# A nanobody against the Phytoplasma 10 kDa chaperonin

The starting design is a nanobody that rests against the Phytoplasma 10 kDa chaperonin with all three complementarity-determining regions (CDRs) and part of its framework.

Target sequence: MKMLIRPLEDNVILEFKIEKNTTDSGIIVNTQEKEKSSVGIVIAVGPKVSEIKKNDEVIYKNYSGNKIKIEEKEYLVISSKDILALL

Starting design: QVQLVESGGGLVQAGGSLRLSCAASGSVSISYAAGWYRQAPGKQRELVAAIYGSGRLEYADSVKGRFTLSRDNAKNTVYLQMNSLKPEDTAVYYCNVQDFDSYWGQGTQVTVSS

Predicted complex (target, then binder):
């Protein structure tokens, strides 16, 4: 049985997203360079969350929330107040 | 900082197999999101395969059934097993690790001869 994670209050469970498509046409000159990212995929939403649903892609305030590990699965738990936009 | 070291590339005949490895060091784990991109000369970089924090897998249509992405969390390493290789798989393959930041390897060349 898969473990069901049920966030409380206004919390949202995200996965970090890898971009499927990019606009970089062979321009990867700084391959070890750190790049900022702020897009996540919604896994679950708490009962006080009304505008965000499972499988939405969202822009969140970077470095917000808490990384968690449950049964070898890794997620980001974040308040919906730190989610800035739906894609 | 995170260093990503790709290995396992090389020259192989069509129909052959290669296994790429991407070992991550530093403060970031490959357990959140990790994957491989490839780029052939004159073409756009494309996502080949990704594995997410839940273990969910995603593959480009062109490699489904031939490539298998896996990871070993204890070694902080992600692997791409490439079977039934075709000349059109020839490219530089780049490892990507994603959490709050996006980290890239330097790339490893895969050349598939006909």
């Amino acid at each position: 049985m898969k473990m069901l994670i049920r966030p409380l209050e206004d919390n949202v469970i995200l996965e970090f997203k890898i971009e499927k498509n990019t606009t970089d046409s062979g321009i990867i000159v700084n391959t070890q360079e750190k790049e900022k990212s702020s897009v996540g995929i919604v896994i679950a939403v708490g009962p006080k969350v009304s505008e965000i649903k499972k499988n939405d892609e969202v822009i969140y305030k970077n470095y917000s929330g808490n990384k968690i590990k449950i049964e070898e699965k890794e997620y980001l738990v974040i308040s919906s107040k730190d989610i800035l936009a739906l894609l | 900082q995170v260093q990503l070291v790709e290995s396992g590339g090389g020259l192989v005949q069509a129909g052959g197999s290669l296994r790429l490895s991407c070992a991550a060091s530093g403060s970031v784990s490959i357990s959140y999101a990790a994957g491989w991109y490839r780029q052939a000369p004159g073409k756009q970089r494309e996502l080949v395969a990704a594995i997410y924090g839940s273990g969910r897998l995603e593959y480009a249509d062109s490699v489904k059934g031939r490539f298998t992405l896996s990871r070993d969390n204890a070694k902080n390493t992600v692997y791409l097993q490439m079977n039934s290789l075709k000349p059109e798989d020839t490219a530089v393959y780049y490892c990507n690790v994603q959490d709050f930041d996006s980290y890239w390897g330097q790339g490893t060349q895969v050349t598939v001869s006909s």

Numbering runs sequentially along each chain and follows no antibody scheme. The binder's CDR1 lies over target Phe16 and Glu74, while CDR2 meets Glu15. CDR3 sets its Phe100 among aromatic target residues and forms salt bridges with target Lys34 and Lys67. Binder Ala33, Tyr37, Leu47 and Ala50 surround target Ile18.

All structures here, and every gain, loss or lack of change, are computed rather than measured. Each trial modifies the incumbent, the best design so far, and is compared with it.

## The CDR3 flank and the CDR1 surface

Trial 1 puts lysine in place of Ser102 in CDR3, which lies against target Glu35 and shares a backbone hydrogen bond with it. Predicted affinity rises, and the variant becomes the incumbent. Lysine keeps that bond, adds a salt bridge to Glu35 and reaches target Lys36 and Ser37. Its length and complementary charge probably explain the gain.

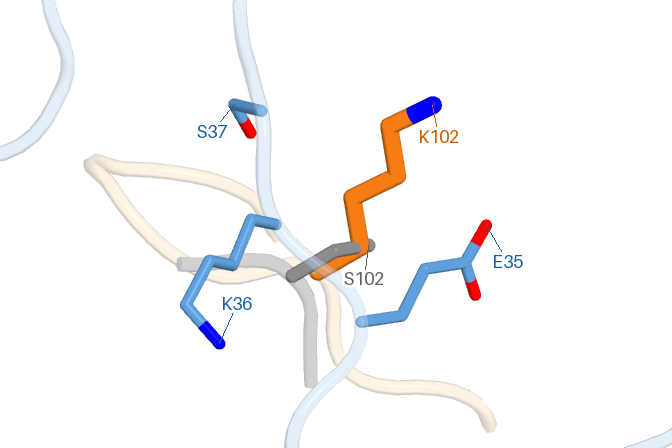
Lysine (orange) in place of binder Ser102 (gray), with target Glu35, Lys36 and Ser37 in blue. Only one of the repeated predictions is pictured each time, with dashes for its possible hydrogen bonds; the description keeps to bonds found in a majority of the models.

Trial 2 tries tryptophan in place of Tyr32, a CDR1 residue that touches target Phe16, Lys67 and Glu74 and hydrogen-bonds to the last. The substitution is predicted to be neutral and is not kept. Tryptophan preserves these contacts and extends to target Tyr75, but binder Gln98 leaves target Ile18, perhaps offsetting the added surface.

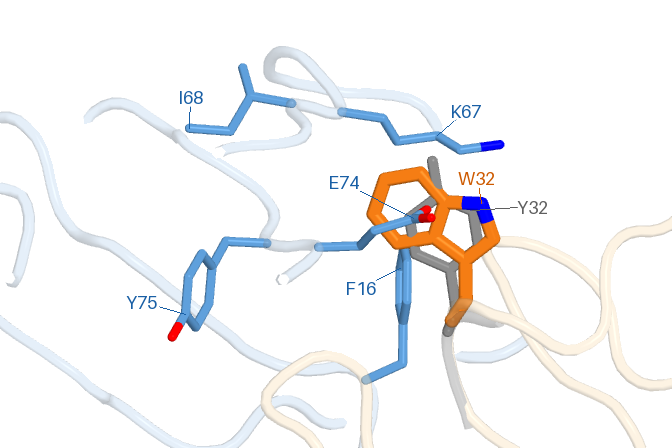
Tryptophan in place of Tyr32, with target Phe16, Lys67, Glu74 and Tyr75.

## Around target Ile18

Trial 3 puts isoleucine in place of Gly35 in CDR1, which only grazes target Ile18. The variant is predicted to bind worse. The new side chain reaches Ile18, but binder Tyr37 and Leu47 lose contact with it, suggesting that the added bulk displaces existing packing.

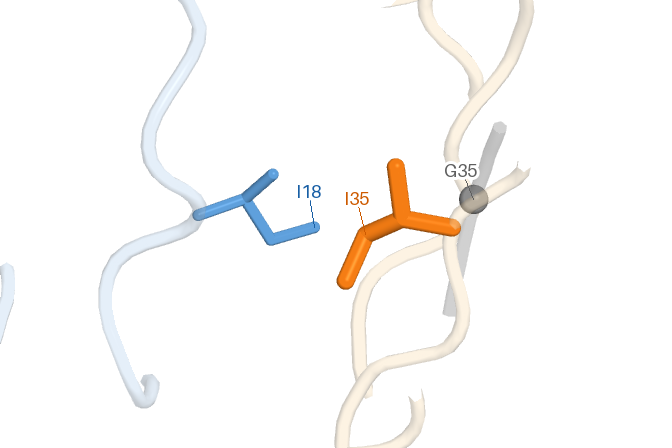
Isoleucine in place of Gly35, beside target Ile18.

Trial 4 introduces histidine in place of Asn96, a CDR3 residue also at the fringe of target Ile18. Predicted affinity is essentially unchanged, and the incumbent stays. Histidine settles against Ile18, while the salt bridge from binder Lys102 to target Glu35 disappears. The two effects may cancel.

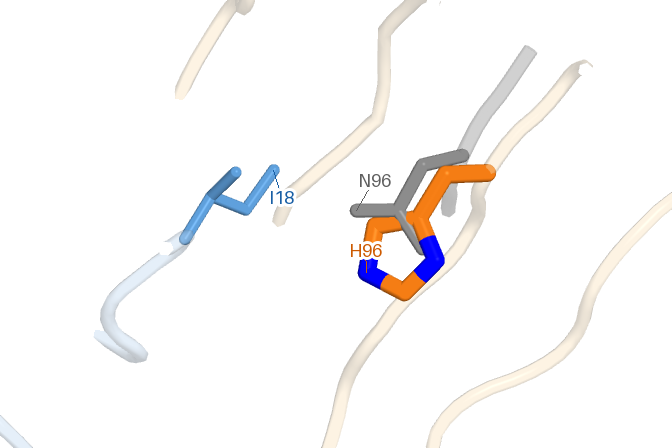
Histidine in place of Asn96, beside target Ile18.

## The target strands bearing Glu15 and Lys67

Trial 5 combines glutamine in place of Arg56 in CDR2 with glutamate in place of Asp99 in CDR3. Arg56 forms a salt bridge with target Glu15. Asp99 forms one with target Lys67, touches Phe16 and bonds through its backbone to Ser37. Predicted affinity falls sharply. Gln56 has no lasting target contact, and although Glu99 keeps its bridge, neighbouring Phe100 loses a backbone bond to target Ser37. The missing charge pair, a shifted CDR3 or both could be responsible.

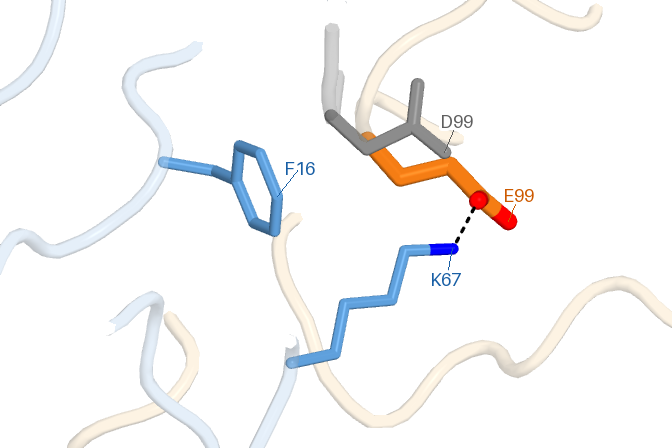
Glutamate in place of Asp99, with target Phe16 and Lys67.

Trial 6 pairs tryptophan in place of Tyr32 with alanine in place of Gly53 in CDR2. The tyrosine lies on target Phe16, Lys67 and Glu74, and the glycine shares a backbone hydrogen bond with Glu74. The pair is predicted to be beneficial and joins Lys102 in the new incumbent. Trp32 additionally covers target Tyr75 and Leu76, while Ala53 only brushes Glu15 and Glu74. Neither position retains its hydrogen bond to Glu74. Since tryptophan alone is neutral, alanine may help the larger ring settle.

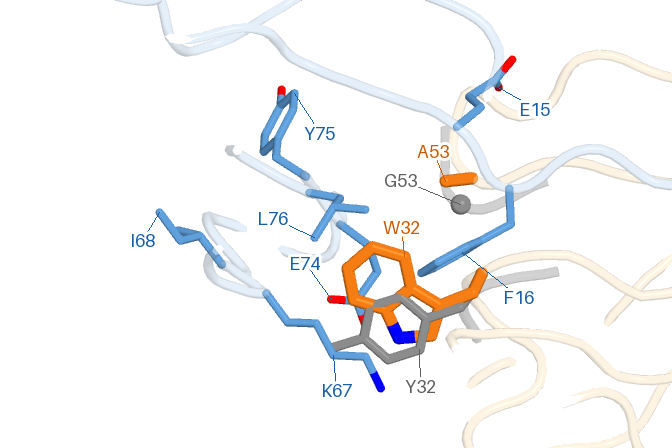
Tryptophan in place of Tyr32 and alanine in place of Gly53, with target Glu15, Phe16, Lys67, Glu74, Tyr75 and Leu76.

## Across the three loops

Trial 7 puts glutamine in place of Ala34 in CDR1, which skims target Ile18, and tyrosine in place of Asp101 in CDR3, which forms a salt bridge with target Lys34 and a hydrogen bond with Tyr63. The variant is predicted to bind far worse. No reliable bound structure emerges, so crowding at the alanine site and loss of the charge pair remain only possibilities.

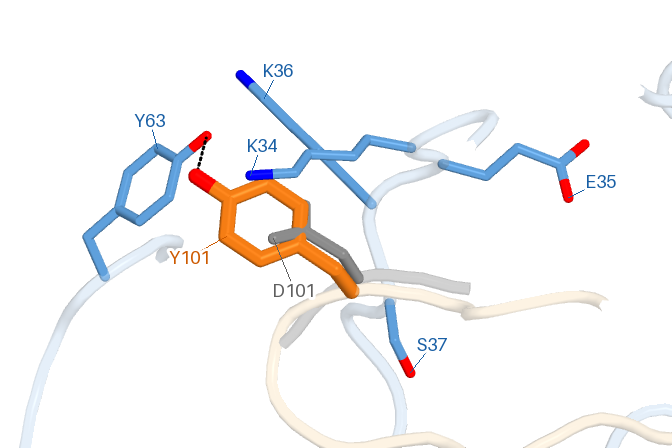
Tyrosine in place of Asp101, with target Lys34, Lys36 and Tyr63.

Trial 8 tries isoleucine in place of Tyr52, a CDR2 residue lying against target Glu15 and Ile18. It greatly underperforms in silico. Isoleucine touches the same residues, but binder Tyr37 leaves target Ile18. A salt bridge between binder Arg45 and target Asp24, present since trial 6, also goes. A branched side chain may support the surrounding interface less well than a flat ring.

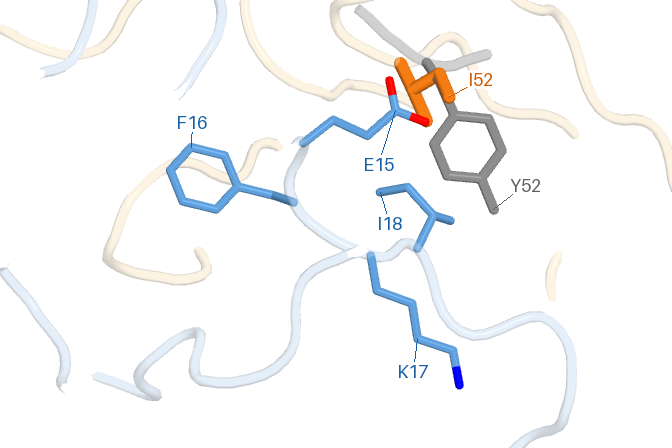
Isoleucine in place of Tyr52, with target Glu15, Phe16, Lys17 and Ile18.

Trial 9 brings methionine in place of Trp32, which spans target Phe16, Lys67 and Glu74 through Leu76, and leucine in place of Tyr103 in CDR3, which grazes target Lys34. Together they are predicted to be strongly deleterious. Met32 retains only target Phe16 and Glu74, and Leu103 makes no persistent contact. Reduced coverage is a plausible cause, though neither substitution is tested alone.

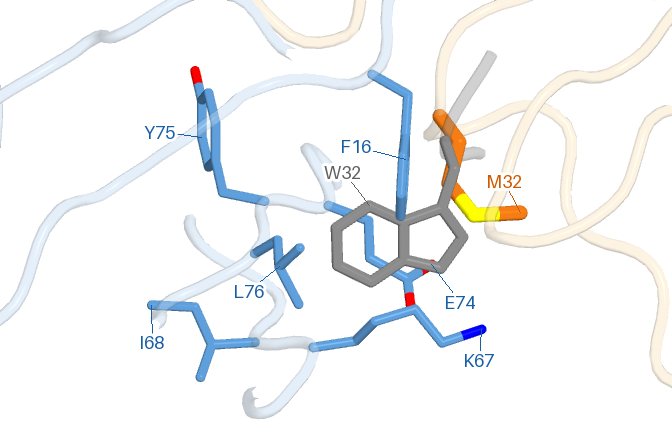
Methionine in place of Trp32, with target Phe16, Lys67, Glu74, Tyr75 and Leu76.

Trial 10 puts asparagine in place of Ser54 in CDR2 and methionine in place of Gln98 in CDR3. The original residues hydrogen-bond to target Glu15 and the Lys17 backbone, respectively. Predicted affinity falls steeply, and the binder cannot be placed with confidence. Methionine lacks glutamine's hydrogen-bonding amide, which may contribute.

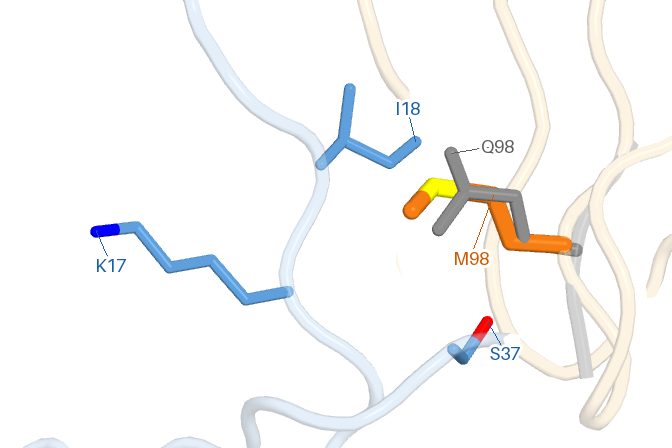
Methionine in place of Gln98, laid onto the incumbent's pose, with target Lys17, Ile18 and Ser37.

Trial 11 puts tyrosine in place of Trp32, whose contacts include target Tyr75 and Leu76, and leaves binder Ala53 as it is. This design is predicted to bind much worse. Tyrosine regains the hydrogen bond to target Glu74 but reaches neither Tyr75 nor Leu76. Alanine alone therefore does not explain trial 6, and in its presence broad packing appears to matter more than that bond.

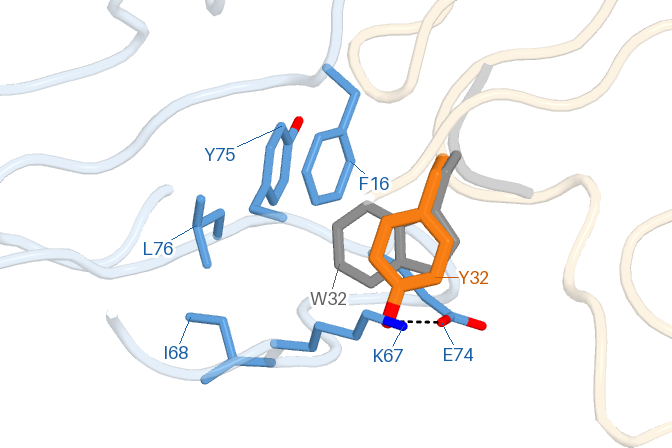
Tyrosine in place of Trp32, with target Phe16, Lys67, Glu74, Tyr75 and Leu76.

## The centre of CDR3

Trial 12 introduces valine in place of both Phe100 and Tyr103. Phe100 nestles among target Phe16, Tyr60, Asn62, Tyr63, Lys67 and Leu76, whereas Tyr103 hardly meets target Lys34. The variant underperforms by a wide margin in silico and has no dependable bound arrangement. Valine is probably too small for the phenylalanine's pocket, although the second substitution may also count.

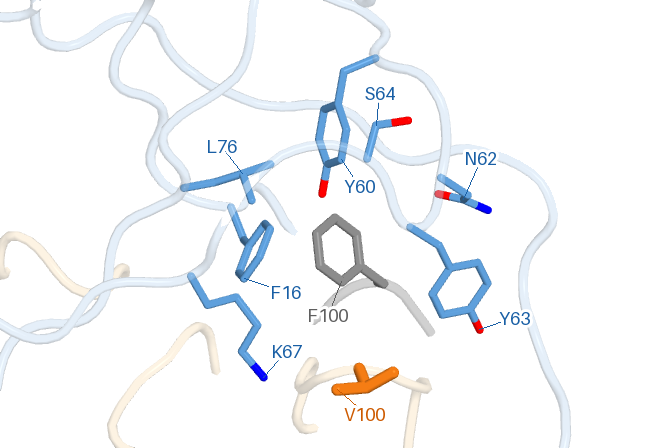
Valine in place of Phe100, with target Phe16, Tyr60, Tyr63 and Leu76.

Trial 13 tries aspartate in place of Lys102, which pairs with target Glu35 and touches Lys36. Predicted affinity falls greatly. The new contacts are uncertain, but an acid facing Glu35 would be expected to turn attraction into repulsion, consistent with trial 1.

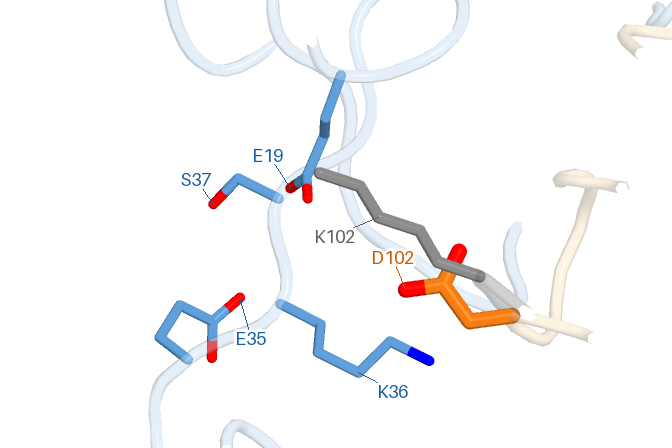
Aspartate in place of Lys102, with target Glu19, Glu35, Lys36 and Ser37.

Trial 14 puts glutamine in place of Asp101, the partner of target Lys34 and Tyr63. The substitution is predicted to be highly deleterious. Glutamine still touches both, but makes neither the salt bridge nor the hydrogen bond. Filling the space seems insufficient without the carboxylate.

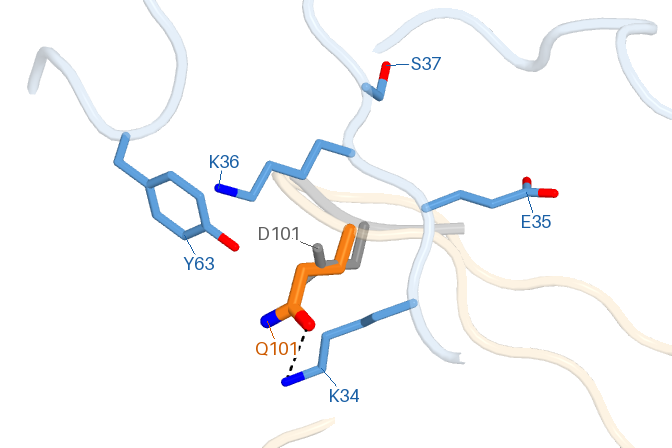
Glutamine in place of Asp101, with target Lys34 and Tyr63.

## CDR2 and CDR3 on either side of target Phe16

Trial 15 introduces glutamate in place of Ala50, a CDR2 residue resting on target Ile18. The variant is predicted to bind far worse, and its position on the target is unresolved. A long, charged side chain probably fits poorly into this close, nonpolar contact.

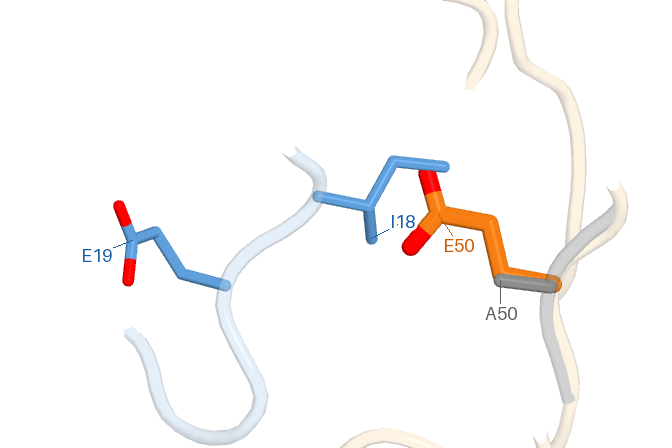
Glutamate in place of Ala50, laid onto the incumbent's pose, with target Ile18 and Glu19.

Trial 16 combines valine in place of Ser54, which hydrogen-bonds to target Glu15, with tyrosine in place of Asp101, which holds target Lys34 and Tyr63. A large fall in predicted affinity follows. Val54 touches target Met1 and Glu15 without the hydrogen bond, and binder Arg56 loses its bridge to Glu15. Tyr101 still bonds to target Tyr63 and reaches Lys36, but cannot form a salt bridge with Lys34. The added packing apparently fails to replace these polar interactions.

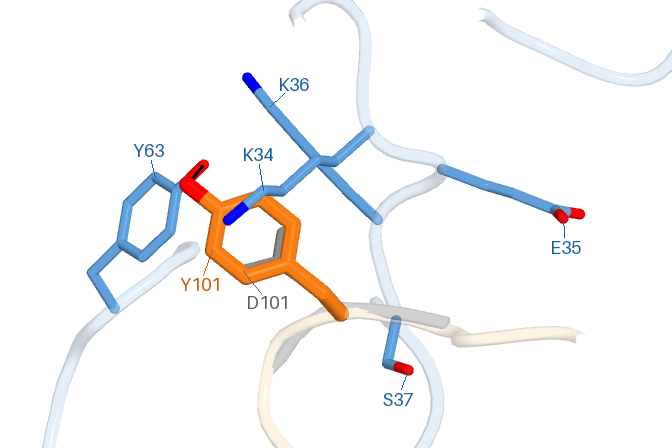
Tyrosine in place of Asp101, with target Lys34, Lys36 and Tyr63.

Trial 17 tries tyrosine in place of Asp99, which lies on target Phe16 and pairs with Lys67. The design severely underperforms in silico, yielding no trustworthy complex. Lost charge and added bulk are both plausible causes.

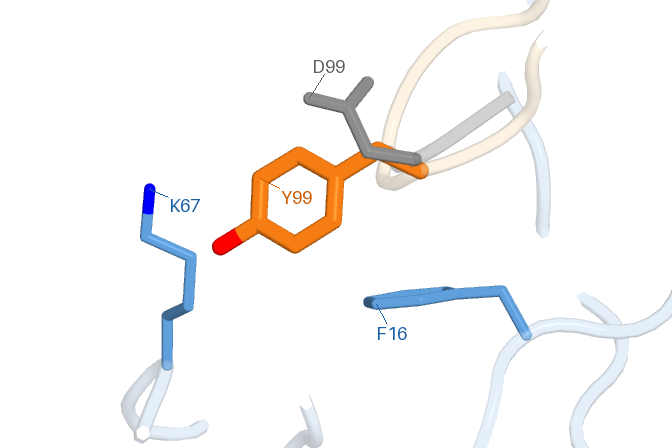
Tyrosine in place of Asp99, with target Phe16 and Lys67.

Trial 18 puts serine in place of both Arg56, the partner of target Glu15, and Phe100, the occupant of the target's aromatic pocket. The combination is predicted to be strongly deleterious. No contacts can be assigned reliably, but serine offers neither a charge nor a ring, and either loss could matter.

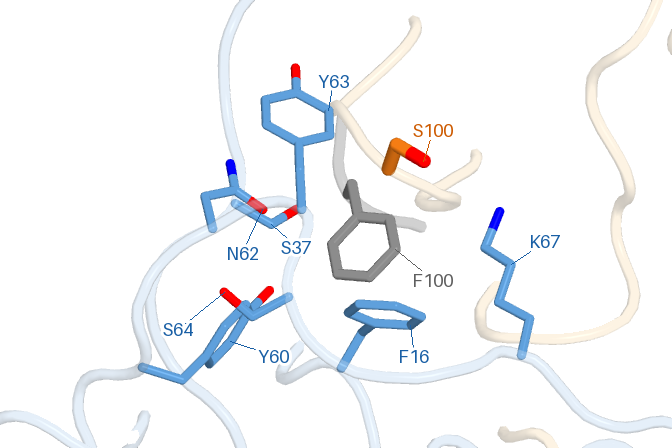
Serine in place of Phe100, laid onto the incumbent's pose, with target Phe16, Tyr60, Tyr63 and Lys67.

Trial 19 pairs serine in place of Tyr52, which covers target Glu15 and Ile18, with leucine in place of Asp101, which engages target Lys34 and Tyr63. Predicted affinity falls sharply, and the bound geometry is uncertain. Trials 8 and 14 suggest that losing the ring and losing the carboxylate may both contribute.

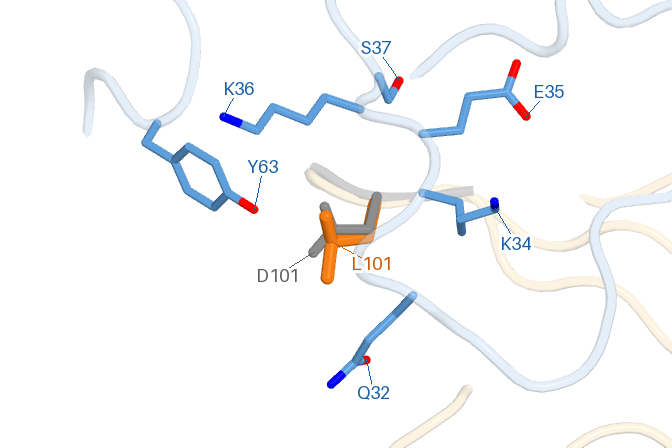
Leucine in place of Asp101, with target Gln32, Lys34 and Tyr63.

## The interface as a whole

The best design is that of trial 6, carrying Trp32, Ala53 and Lys102. It is predicted to bind far better than the starting design, and its interface is modelled with moderate confidence.

Final design: QVQLVESGGGLVQAGGSLRLSCAASGSVSISWAAGWYRQAPGKQRELVAAIYASGRLEYADSVKGRFTLSRDNAKNTVYLQMNSLKPEDTAVYYCNVQDFDKYWGQGTQVTVSS

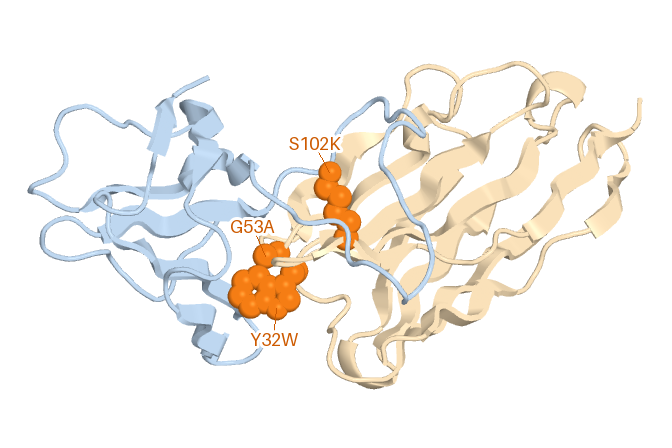
The final complex, with the target pale blue, the binder pale orange and the side chains that differ from the start as orange spheres.

The predictions favor aromatic packing bordered by matched charges. Binder position 32 does best with tryptophan, accompanied by alanine at 53, spanning target Phe16, Tyr75 and Leu76. Tyrosine is preferred to isoleucine at 52. Binder Phe100 appears to anchor CDR3, although it is never changed alone.

Along CDR3, they favor aspartate at 99 facing target Lys67, aspartate at 101 facing target Lys34 and Tyr63, and lysine at 102 facing target Glu35. Binder Ser54 and Arg56 seem worth keeping opposite target Glu15, on the weaker evidence of paired substitutions. The predictions argue against bulk at binder position 35 or a long acid at 50, both beside target Ile18, and against shrinking the aromatic residues or giving up a salt bridge for extra surface.